User: Which surface does this antibody Fv cover on its target, a DUF1269 domain-containing protein from Nocardioides?

Target: MERGPVEILFLSMAEDVELGDLAAVLRQPVESGVIRIIDCVLMAKDTGGSFRALDLEEAEGLPAELSGLQIDANDLLSDADIETFATALEPGQAGLAVVYEQVWAREAVGRIRGVGAEVELFLRVPPEDVDVAFASAAR

Starting design: VH: QVQLVQSGAEVKKPGASVKVSCKAFGYKRIYVNMHWVRQAPGQGLEWVGWINELLGNTNYAQKFQGRVTMTRDTSISTAYMELSRLRSDDTAVYYCARLIGWTPDNYIWGQGTMVTVSS VL: DIQMTQSPSSVSASVGDRVTIACRASESVGDSYNWYQQRPGKAPQLLIYAATNLRSGVPSRFSGSGSGTDFTLTINSLQPEDFATYYCQQNYKGVSTFGGGTKLEIK

Backbone model:
Amino acid sequence: MERGPVEILFLSMAEDVELGDLAAVLRQPVESGVIRIIDCVLMAKDTGGSFRALDLEEAEGLPAELSGLQIDANDLLSDADIETFATALEPGQAGLAVVYEQVWAREAVGRIRGVGAEVELFLRVPPEDVDVAFASAAR
Amino acid sequence: QVQLVQSGAEVKKPGASVKVSCKAFGYKRIYVNMHWVRQAPGQGLEWVGWINELLGNTNYAQKFQGRVTMTRDTSISTAYMELSRLRSDDTAVYYCARLIGWTPDNYIWGQGTMVTVSS
Amino acid sequence: DIQMTQSPSSVSASVGDRVTIACRASESVGDSYNWYQQRPGKAPQLLIYAATNLRSGVPSRFSGSGSGTDFTLTINSLQPEDFATYYCQQNYKGVSTFGGGTKLEIK
């Protein structure tokens, strides 16, 4: 079974963010076939610095229409990865770590290899770095 | 279903140490504080401290500073509480418990471990 | 450490009565407090979490109220199974403390 590129997205947010609202944001790109979620971990650090985390599919409050999110439960995030995310959260924040496959790229990479080409470089440039680059070029 | 199962009852002499285990069962990947709470016969609940099951950091009640050590082994989903220099007033049922979580079913208690300290 | 003062220490009541149990924290804990029921020889069980939320399966005759420093557990129309010991618990700033308990006895 062929796999596309996999990315990790780590989000921070106020602790009072509704879990259902967050699930709804993730649902659209999954249903449209843009991404496939492989692993998803919800985290929080209270104002006293106590940390907690659990798999998103085990969180109470997921709306029924979102229970069909494809999470392979492969646990690709290691304990060390989660520790790194835990240290990055400030007291009073919640966090979400999402591991997803870029579905479009799976098909494209497969076709590129099928014609005998190789992908030598695949980079992701954060939007803020792109903005800086364009601002510099305009000057 | 998530369950906390503790080690069996212990009888100790004053000055000895005791180490109580608490094993979590279930399929959940849970990274929360494991609390230890004790209850002397006929008395209320007394918080001993917690250990974070992932990070391994601890917070002990002032009364137990210097006598309690909490550890964990993530590979077997087990937390431990060791209490040293036991006294007769340490005789109690010792519970492990998850006292905070995302959902009500994260608030679970072990069955308790009776520790008796007698000469 | 935050002190939790729970009152009364015991209550004698009859089936059908309304009972109110109070808990006071020595400093504000916001909504970071819970209520537990403990039957003899058993571990405590969660009744109410985050101030006012009933655990699934807890009868609606139980309710929690208050915030900050003053908290109340109310049991409307007592049933025979409600005779137990009740504890408040705060979980603010990574420290947990319990009230002294309230033993609810049949009159």
């Amino acid at each position: 079974m062929e796999r596309g590129p996999v990315e990790i997205l780590f989000l921070s947010m106020a602790e009072d963010v509704e879990l259902g609202d967050l699930a709804a944001v993730l649902r659209q790109p999954v249903e449209s076939g843009v991404i496939r979620i492989i692993d998803c971990v919800l985290m929080a650090k209270d104002t006293g610095g106590s940390f907690r985390a659990l798999d998103l599919e085990e969180a109470e409050g997921l709306p029924a229409e979102l229970s069909g999110l494809q999470i392979d439960a492969n646990d690709l995030l290691s304990d060390a990865d989660i520790e790194t995310f835990a240290t990055a959260l400030e007291p009073g924040q919640a966090g979400l770590a999402v591991v997803y496959e870029q579905v479009w790229a799976r098909e494209a990479v497969g076709r590129i290899r099928g014609v005998g080409a190789e992908v030598e470089l695949f980079l992701r440039v954060p939007p803020e770095d792109v903005d800086v680059a364009f601002a510099s070029a305009a000057r | 279903q998530v369950q906390l199962v503790q080690s069996g009852a212990e009888v100790k002499k004053p000055g000895a140490s005791v180490k109580v285990s608490c094993k979590a069962f279930g399929y959940k990947r849970i990274y929360v504080n494991m609390h230890w709470v004790r209850q002397a016969p006929g008395q209320g609940l007394e918080w001993v401290g917690w250990i974070n099951e992932l990070l391994g950091n601890t917070n002990y009640a002032q009364k137990f500073q210097g006598r309690v050590t909490m550890t964990r082994d993530t590979s077997i989903s087990t937390a431990y509480m060791e209490l040293s220099r036991l006294r007769s007033d340490d005789t109690a049922v010792y519970y492990c418990a998850r006292l905070i979580g995302w959902t009500p079913d994260n608030y679970i208690w072990g069955q308790g471990t009776m520790v008796t300290v007698s000469s | 450490d935050i002190q939790m003062t729970q009152s009364p220490s015991s209550v004698s009541a009859s089936v059908g009565d309304r009972v109110t149990i109070a808990c006071r924290a020595s400093e504000s804990v916001g909504d970071s407090y819970n209520w537990y029921q403990q039957r003899p020889g058993k571990a405590p069980q969660l009744l109410i979490y985050a101030a006012t939320n009933l655990r699934s399966g807890v009868p609606s005759r139980f309710s929690g109220s208050g915030s900050g420093t003053d908290f109340t557990l109310t049991i409307n129309s007592l049933q025979p199974e409600d005779f137990a010991t009740y504890y408040c618990q705060q979980n603010y700033k990574g420290v947990s403390t319990f009230g002294g308990g309230t033993k609810l006895e049949i009159k």

Expert: The site spans strands within target residues 39–55, neighboring loops and a helix carrying D79, I82 and E83. It mixes hydrophobic patches with many acidic side chains, and the starting antibody cannot be placed on it reliably. All structures and outcomes here are computed, not measured. Numbering is sequential along each chain rather than by an antibody scheme.

User: Does heavy-chain W102E, in CDR-H3, outperform the starting design at binding?

Expert: No, it is predicted to underperform. Neither design docks reliably, so contacts cannot say why.

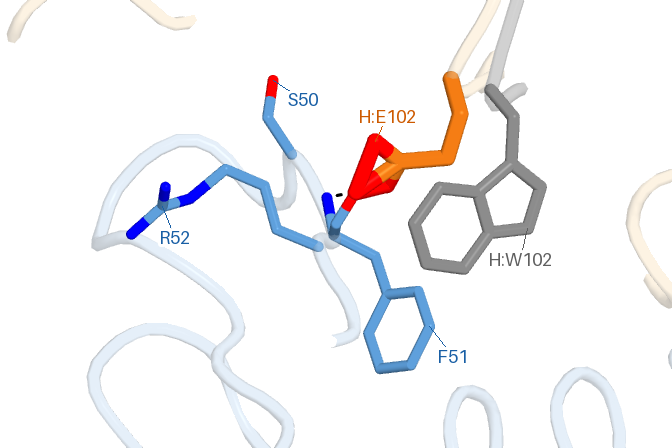
Heavy-chain W102E near target S50, F51 and R52, with the old binder overlaid on the new pose, the old side chain gray, the new one orange and target residues blue. Each close-up shows one of several predicted models, with close polar atoms joined by dashes; the discussion ignores those that don't recur across predictions.

User: Could heavy-chain W102Q give a tighter hold?

Expert: No, the predicted hold is looser, and the pose remains uncertain. Charged and neutral polar replacements both lose, hinting that tryptophan's large ring matters.

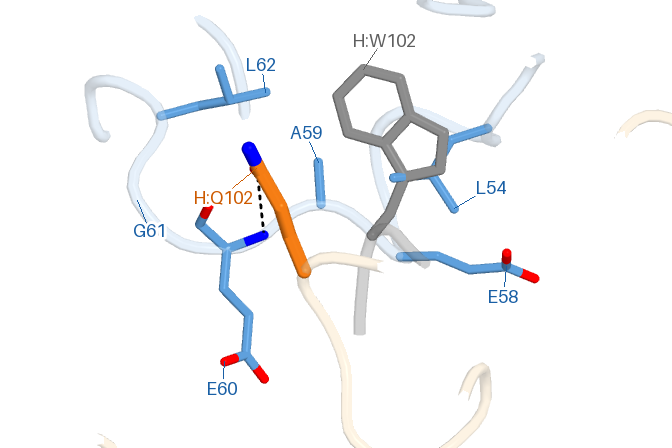
Heavy-chain W102Q near target L54, E58 and E60, with the old binder overlaid on the new pose.

User: With heavy-chain Y27E in CDR-H1 and L54V in CDR-H2, does the antibody hold on as well as before?

Expert: No, it is expected to hold on less well, with no dependable structure to explain why. The starting design remains the current lead.

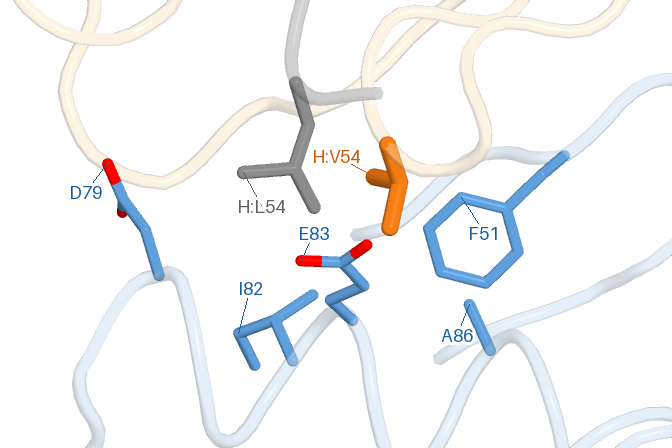
Heavy-chain L54V near target F51, D79, I82 and E83.

User: True or false: light-chain K93N, in CDR-L3, binds less tightly than the current lead.

Expert: False; it is predicted to bind more tightly and becomes the current lead. A defined pose emerges, with the asparagine hydrogen-bonding to target T47 and the backbone of G48, against which it rests. A short amide probably fits this loop better than a long, flexible lysine.

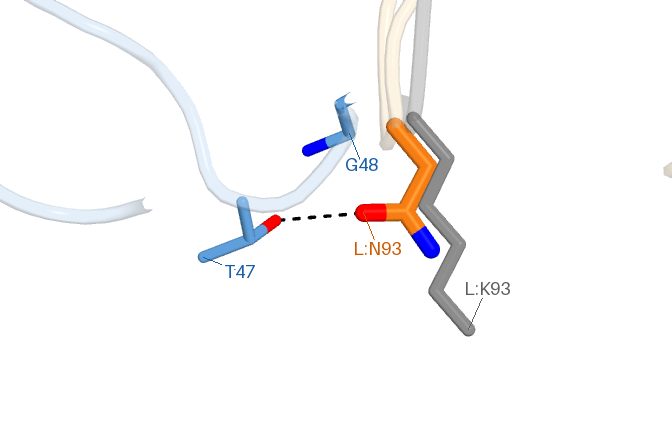
Light-chain K93N beside target T47 and G48.

User: Is heavy-chain Y31I with W102M and T103S a gain, a loss or neutral?

Expert: Heavy-chain Y31 pairs backbones with target A53, contacts I82 and hydrogen-bonds to D79. Heavy-chain W102 lies against target L42, M43, A44, R52 and L54, while the threonine grazes the target's E60–L62 loop. The prediction is a large loss, with no reliable pose. Removing two aromatic rings may leave too little packing.

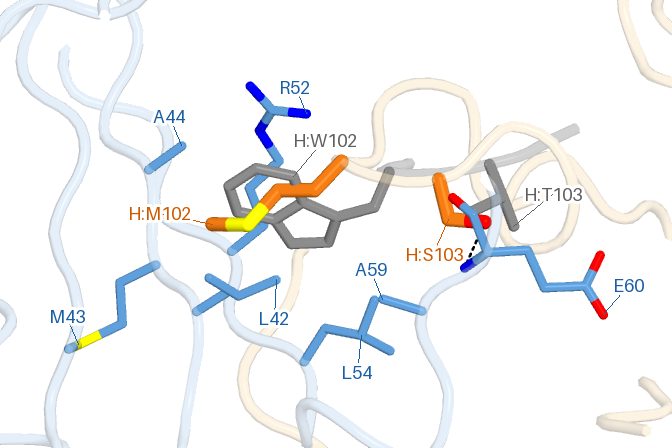
Heavy-chain W102M and T103S near target L42, R52, L54 and E60.

User: Does heavy-chain Y31V and N33S, plus light-chain G94H, outperform the current lead?

Expert: Alongside that tyrosine, heavy-chain N33 hydrogen-bonds to target S50, and light-chain G94 brushes target D46 and S50. This design underperforms badly in the prediction and has no clear placement. Lost hydrogen bonds or crowding by histidine could be responsible.

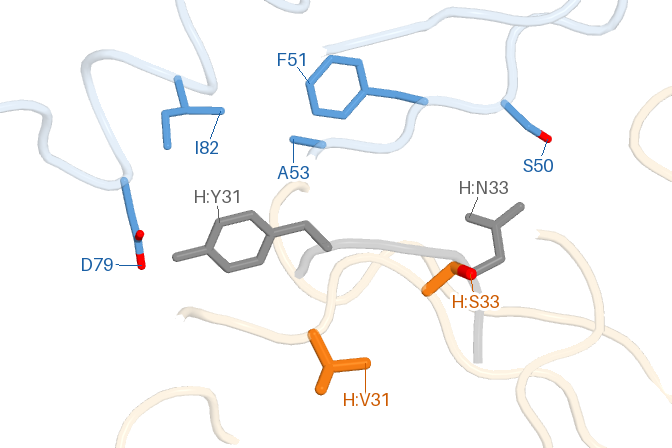
Heavy-chain Y31V and N33S, overlaid on the earlier pose, near target S50, A53 and D79.

User: Could heavy-chain Y31K and L55V, with light-chain Y92T, tighten the hold?

Expert: Heavy-chain Y31 bridges the target's strand and helix, heavy-chain L55 rests on target F51 and E83, and light-chain Y92 makes no lasting contact. The computed hold is looser, and the pose uncertain. Lysine complements the nearby acids in charge but may not replace the ring's packing.

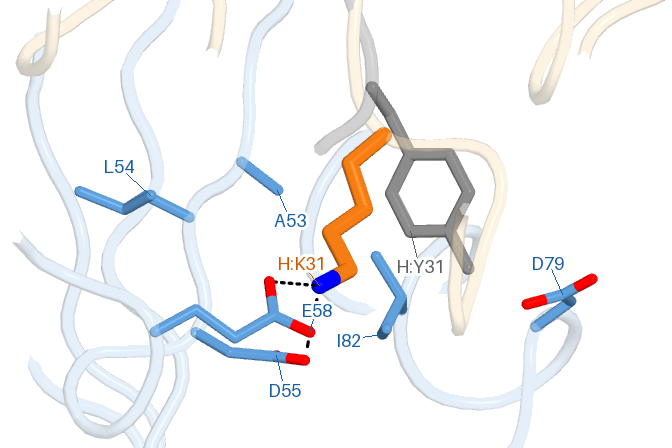
Heavy-chain Y31K near target A53, D55, D79 and I82.

User: Does a design with heavy-chain K28R, N33A and L55F still hold on as well?

Expert: The lysine leans on target E58, the asparagine bonds to S50, and the leucine meets F51 and E83. The predicted hold is far weaker, without a settled pose. Alanine cannot make that hydrogen bond and phenylalanine may be too bulky, but their effects cannot be separated.

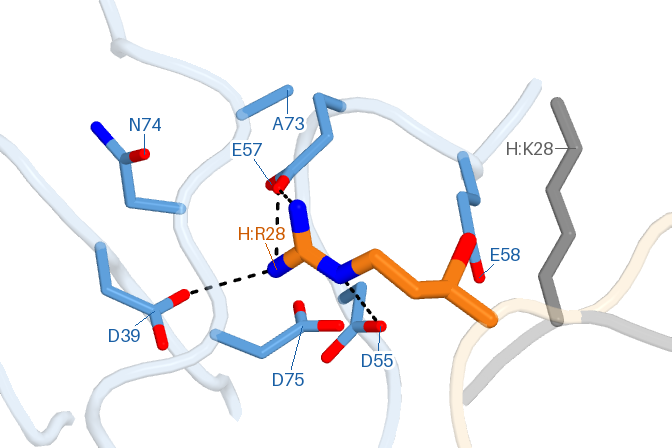
Heavy-chain K28R near target D55, E57, E58 and D75.

User: True or false: heavy-chain Y31R, L54I and T103F together weaken binding.

Expert: Heavy-chain Y31 and L54 share target D79 and I82, with the leucine also reaching E83; the threonine only skims the target. True, modelled binding is much weaker, and docking becomes unreliable. Every design replacing this tyrosine has lost, suggesting it matters, though it never changes alone.

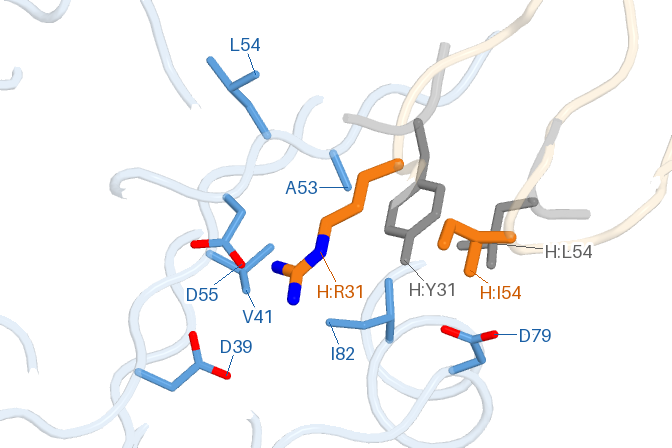
Heavy-chain Y31R and L54I near target A53, D55, D79 and I82.

User: Label heavy-chain L99P with light-chain G94S as gain, loss or neutral.

Expert: The leucine, in CDR-H3, has no stable target contact, and the glycine just reaches target D46 and S50. This is a large predicted gain, and both mutations join the current lead. The serine hydrogen-bonds to target D46 and S50, so a small hydroxyl seems to suit this spot. Proline stays off the target but may stiffen its loop. Heavy-chain W102 also gains a backbone hydrogen bond to target R52, while heavy-chain R29 loses one to target E58. Neither mutation can take sole credit.

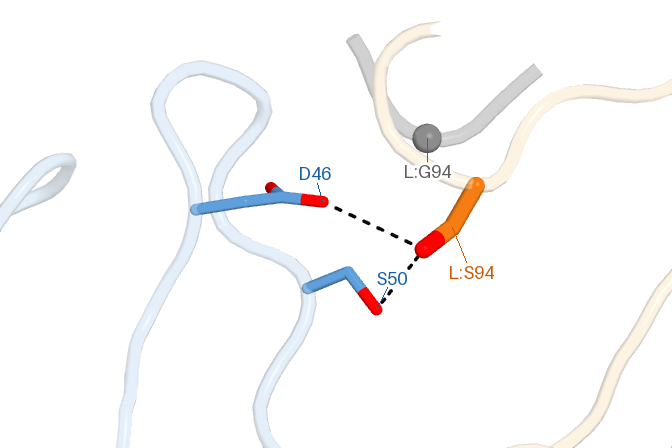
Light-chain G94S beside target D46 and S50.

User: Does heavy-chain R29N with W50S outperform the current lead?

Expert: The arginine, in CDR-H1, forms salt bridges with target D39, D55 and D75, and the tryptophan, in CDR-H2, touches target S50. The design is predicted to fall far short. Asparagine keeps the backbone pairing with target D55 but no salt bridges, and the new serine makes no lasting contact. The pose shifts, costing heavy-chain Y31 and L54 contacts with the helix. The aspartate cluster probably needs a long, positive partner.

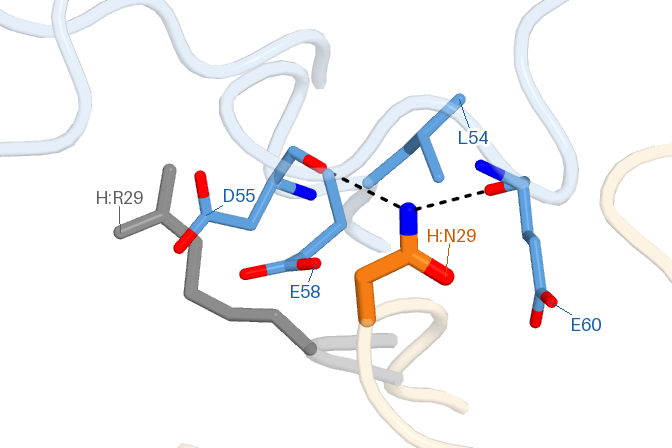
Heavy-chain R29N near target L54, D55 and E58, with the old binder overlaid on the new pose.

User: Could heavy-chain K28Y, L55M and W102Q give a tighter hold?

Expert: The lysine touches target E58, the leucine contacts F51, E83 and A86, and the tryptophan covers the strand patch around L42. The expected hold is much looser. Tyrosine adds contacts with target D55 and D75, but methionine loses F51. Glutamine keeps only target L54 from the patch and bonds to the E60 backbone. Since heavy-chain W102Q also loses alone, uncovering that patch likely contributes.

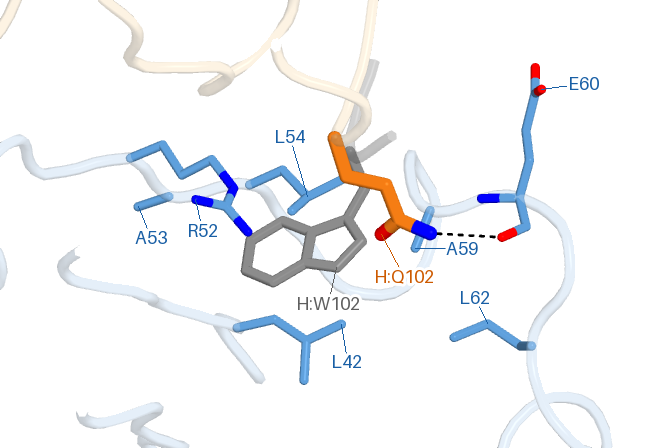
Heavy-chain W102Q near target L42, R52, L54 and E60.

User: With heavy-chain T103D and Y107I, plus light-chain N53K in CDR-L2, does it hold on as well as before?

Expert: Only the threonine reaches the target, grazing E60. Yes, the predicted hold is even better, and all three mutations enter the current lead. None of the new residues contacts the target steadily, although light-chain N93 now rests against target D46. The contacts do not clearly explain this gain.

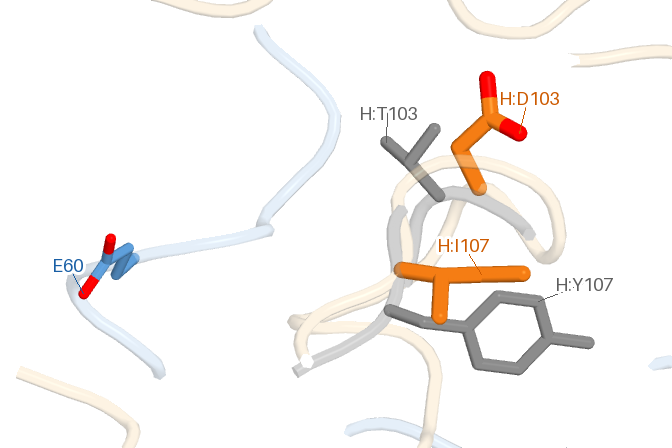
Heavy-chain T103D and Y107I with target E60.

User: True or false: heavy-chain I30L, with light-chain D31N and the reversal K53N, binds less tightly.

Expert: The isoleucine sits against target L54 and E58, while neither light-chain residue engages the target. True, computed binding is weaker. Leucine keeps target L54 but loses E58, and heavy-chain R29 loses target I82, although CDR-L3 adds contacts. Isoleucine's branching may fit better, but the light-chain mutations could also matter.

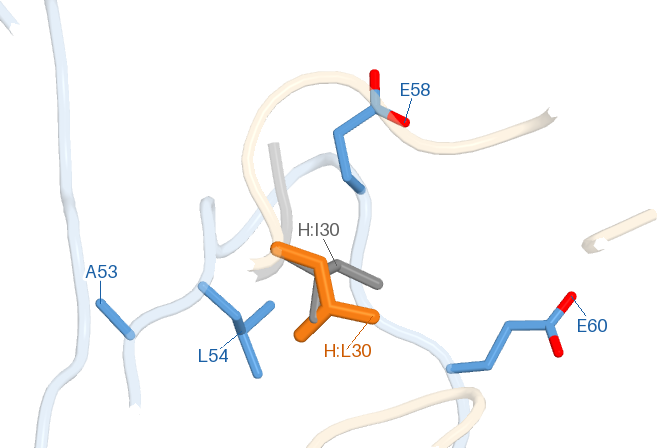
Heavy-chain I30L near target A53, L54, E58 and E60.

User: Gain, loss or neutral for heavy-chain K28R, I30Y and W102D?

Expert: The lysine now forms salt bridges with target E57 and D75, the isoleucine meets L54 and E58, and the tryptophan covers its patch plus P63. A large loss is predicted. Arginine still finds salt bridges, with target D55, E58 and D75, but tyrosine keeps only L54 and aspartate merely brushes E60. Replacing the ring with a small acid, on a hydrophobic patch beside an acidic loop, is the likeliest cost.

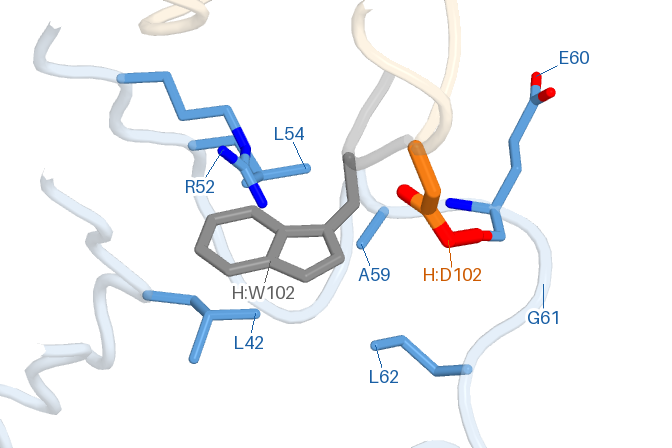
Heavy-chain W102D near target L42, R52, L54 and E60.

User: Does heavy-chain V32E with N52W outperform the current lead?

Expert: The valine lightly touches target R52, and the asparagine hydrogen-bonds to the target's F51 backbone. No, predicted binding is far worse, with no trustworthy pose. Tryptophan may crowd the strand, or glutamate may bury a charge.

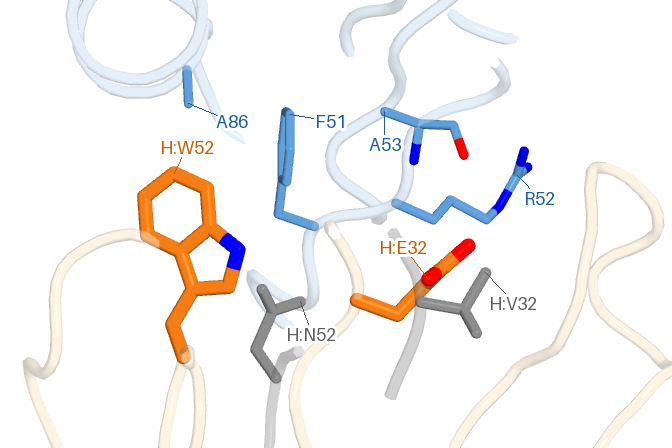
Heavy-chain N52W and V32E near target F51, R52, A53 and A86.

User: Which design is best overall, and what does this target want?

Expert: The best carries heavy-chain L99P, T103D and Y107I with light-chain N53K, K93N and G94S. It has a confidently modelled interface and is predicted to bind far better than the start.

Final design: VH: QVQLVQSGAEVKKPGASVKVSCKAFGYKRIYVNMHWVRQAPGQGLEWVGWINELLGNTNYAQKFQGRVTMTRDTSISTAYMELSRLRSDDTAVYYCARPIGWDPDNIIWGQGTMVTVSS VL: DIQMTQSPSSVSASVGDRVTIACRASESVGDSYNWYQQRPGKAPQLLIYAATKLRSGVPSRFSGSGSGTDFTLTINSLQPEDFATYYCQQNYNSVSTFGGGTKLEIK

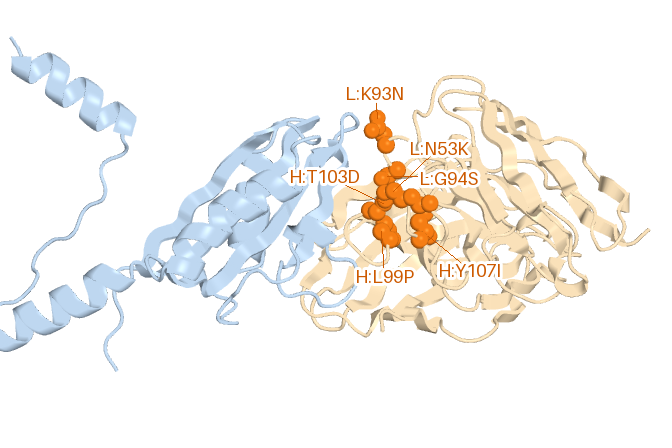
The whole final complex, with the target pale blue, the binder pale orange and side chains that differ from the start as orange spheres.

The predictions favor positive side chains at heavy-chain 28 and especially 29, facing the target's acidic cluster, and tryptophan at heavy-chain 102 over the strand patch. They favor keeping heavy-chain I30 against target L54, heavy-chain Y31 between strand and helix, and the leucines at heavy-chain 54 and 55 along that helix. Around target D46–F51, they prefer compact hydrogen-bonding residues: heavy-chain N33 and N52, and light-chain N93 and S94.

They disfavor acids or glutamine at heavy-chain 102 and lysine at light-chain 93. Less certainly, because those mutations come in combinations, they also disfavor removing the charge of heavy-chain R29, replacing heavy-chain Y31, or putting bulky rings at the compact polar positions.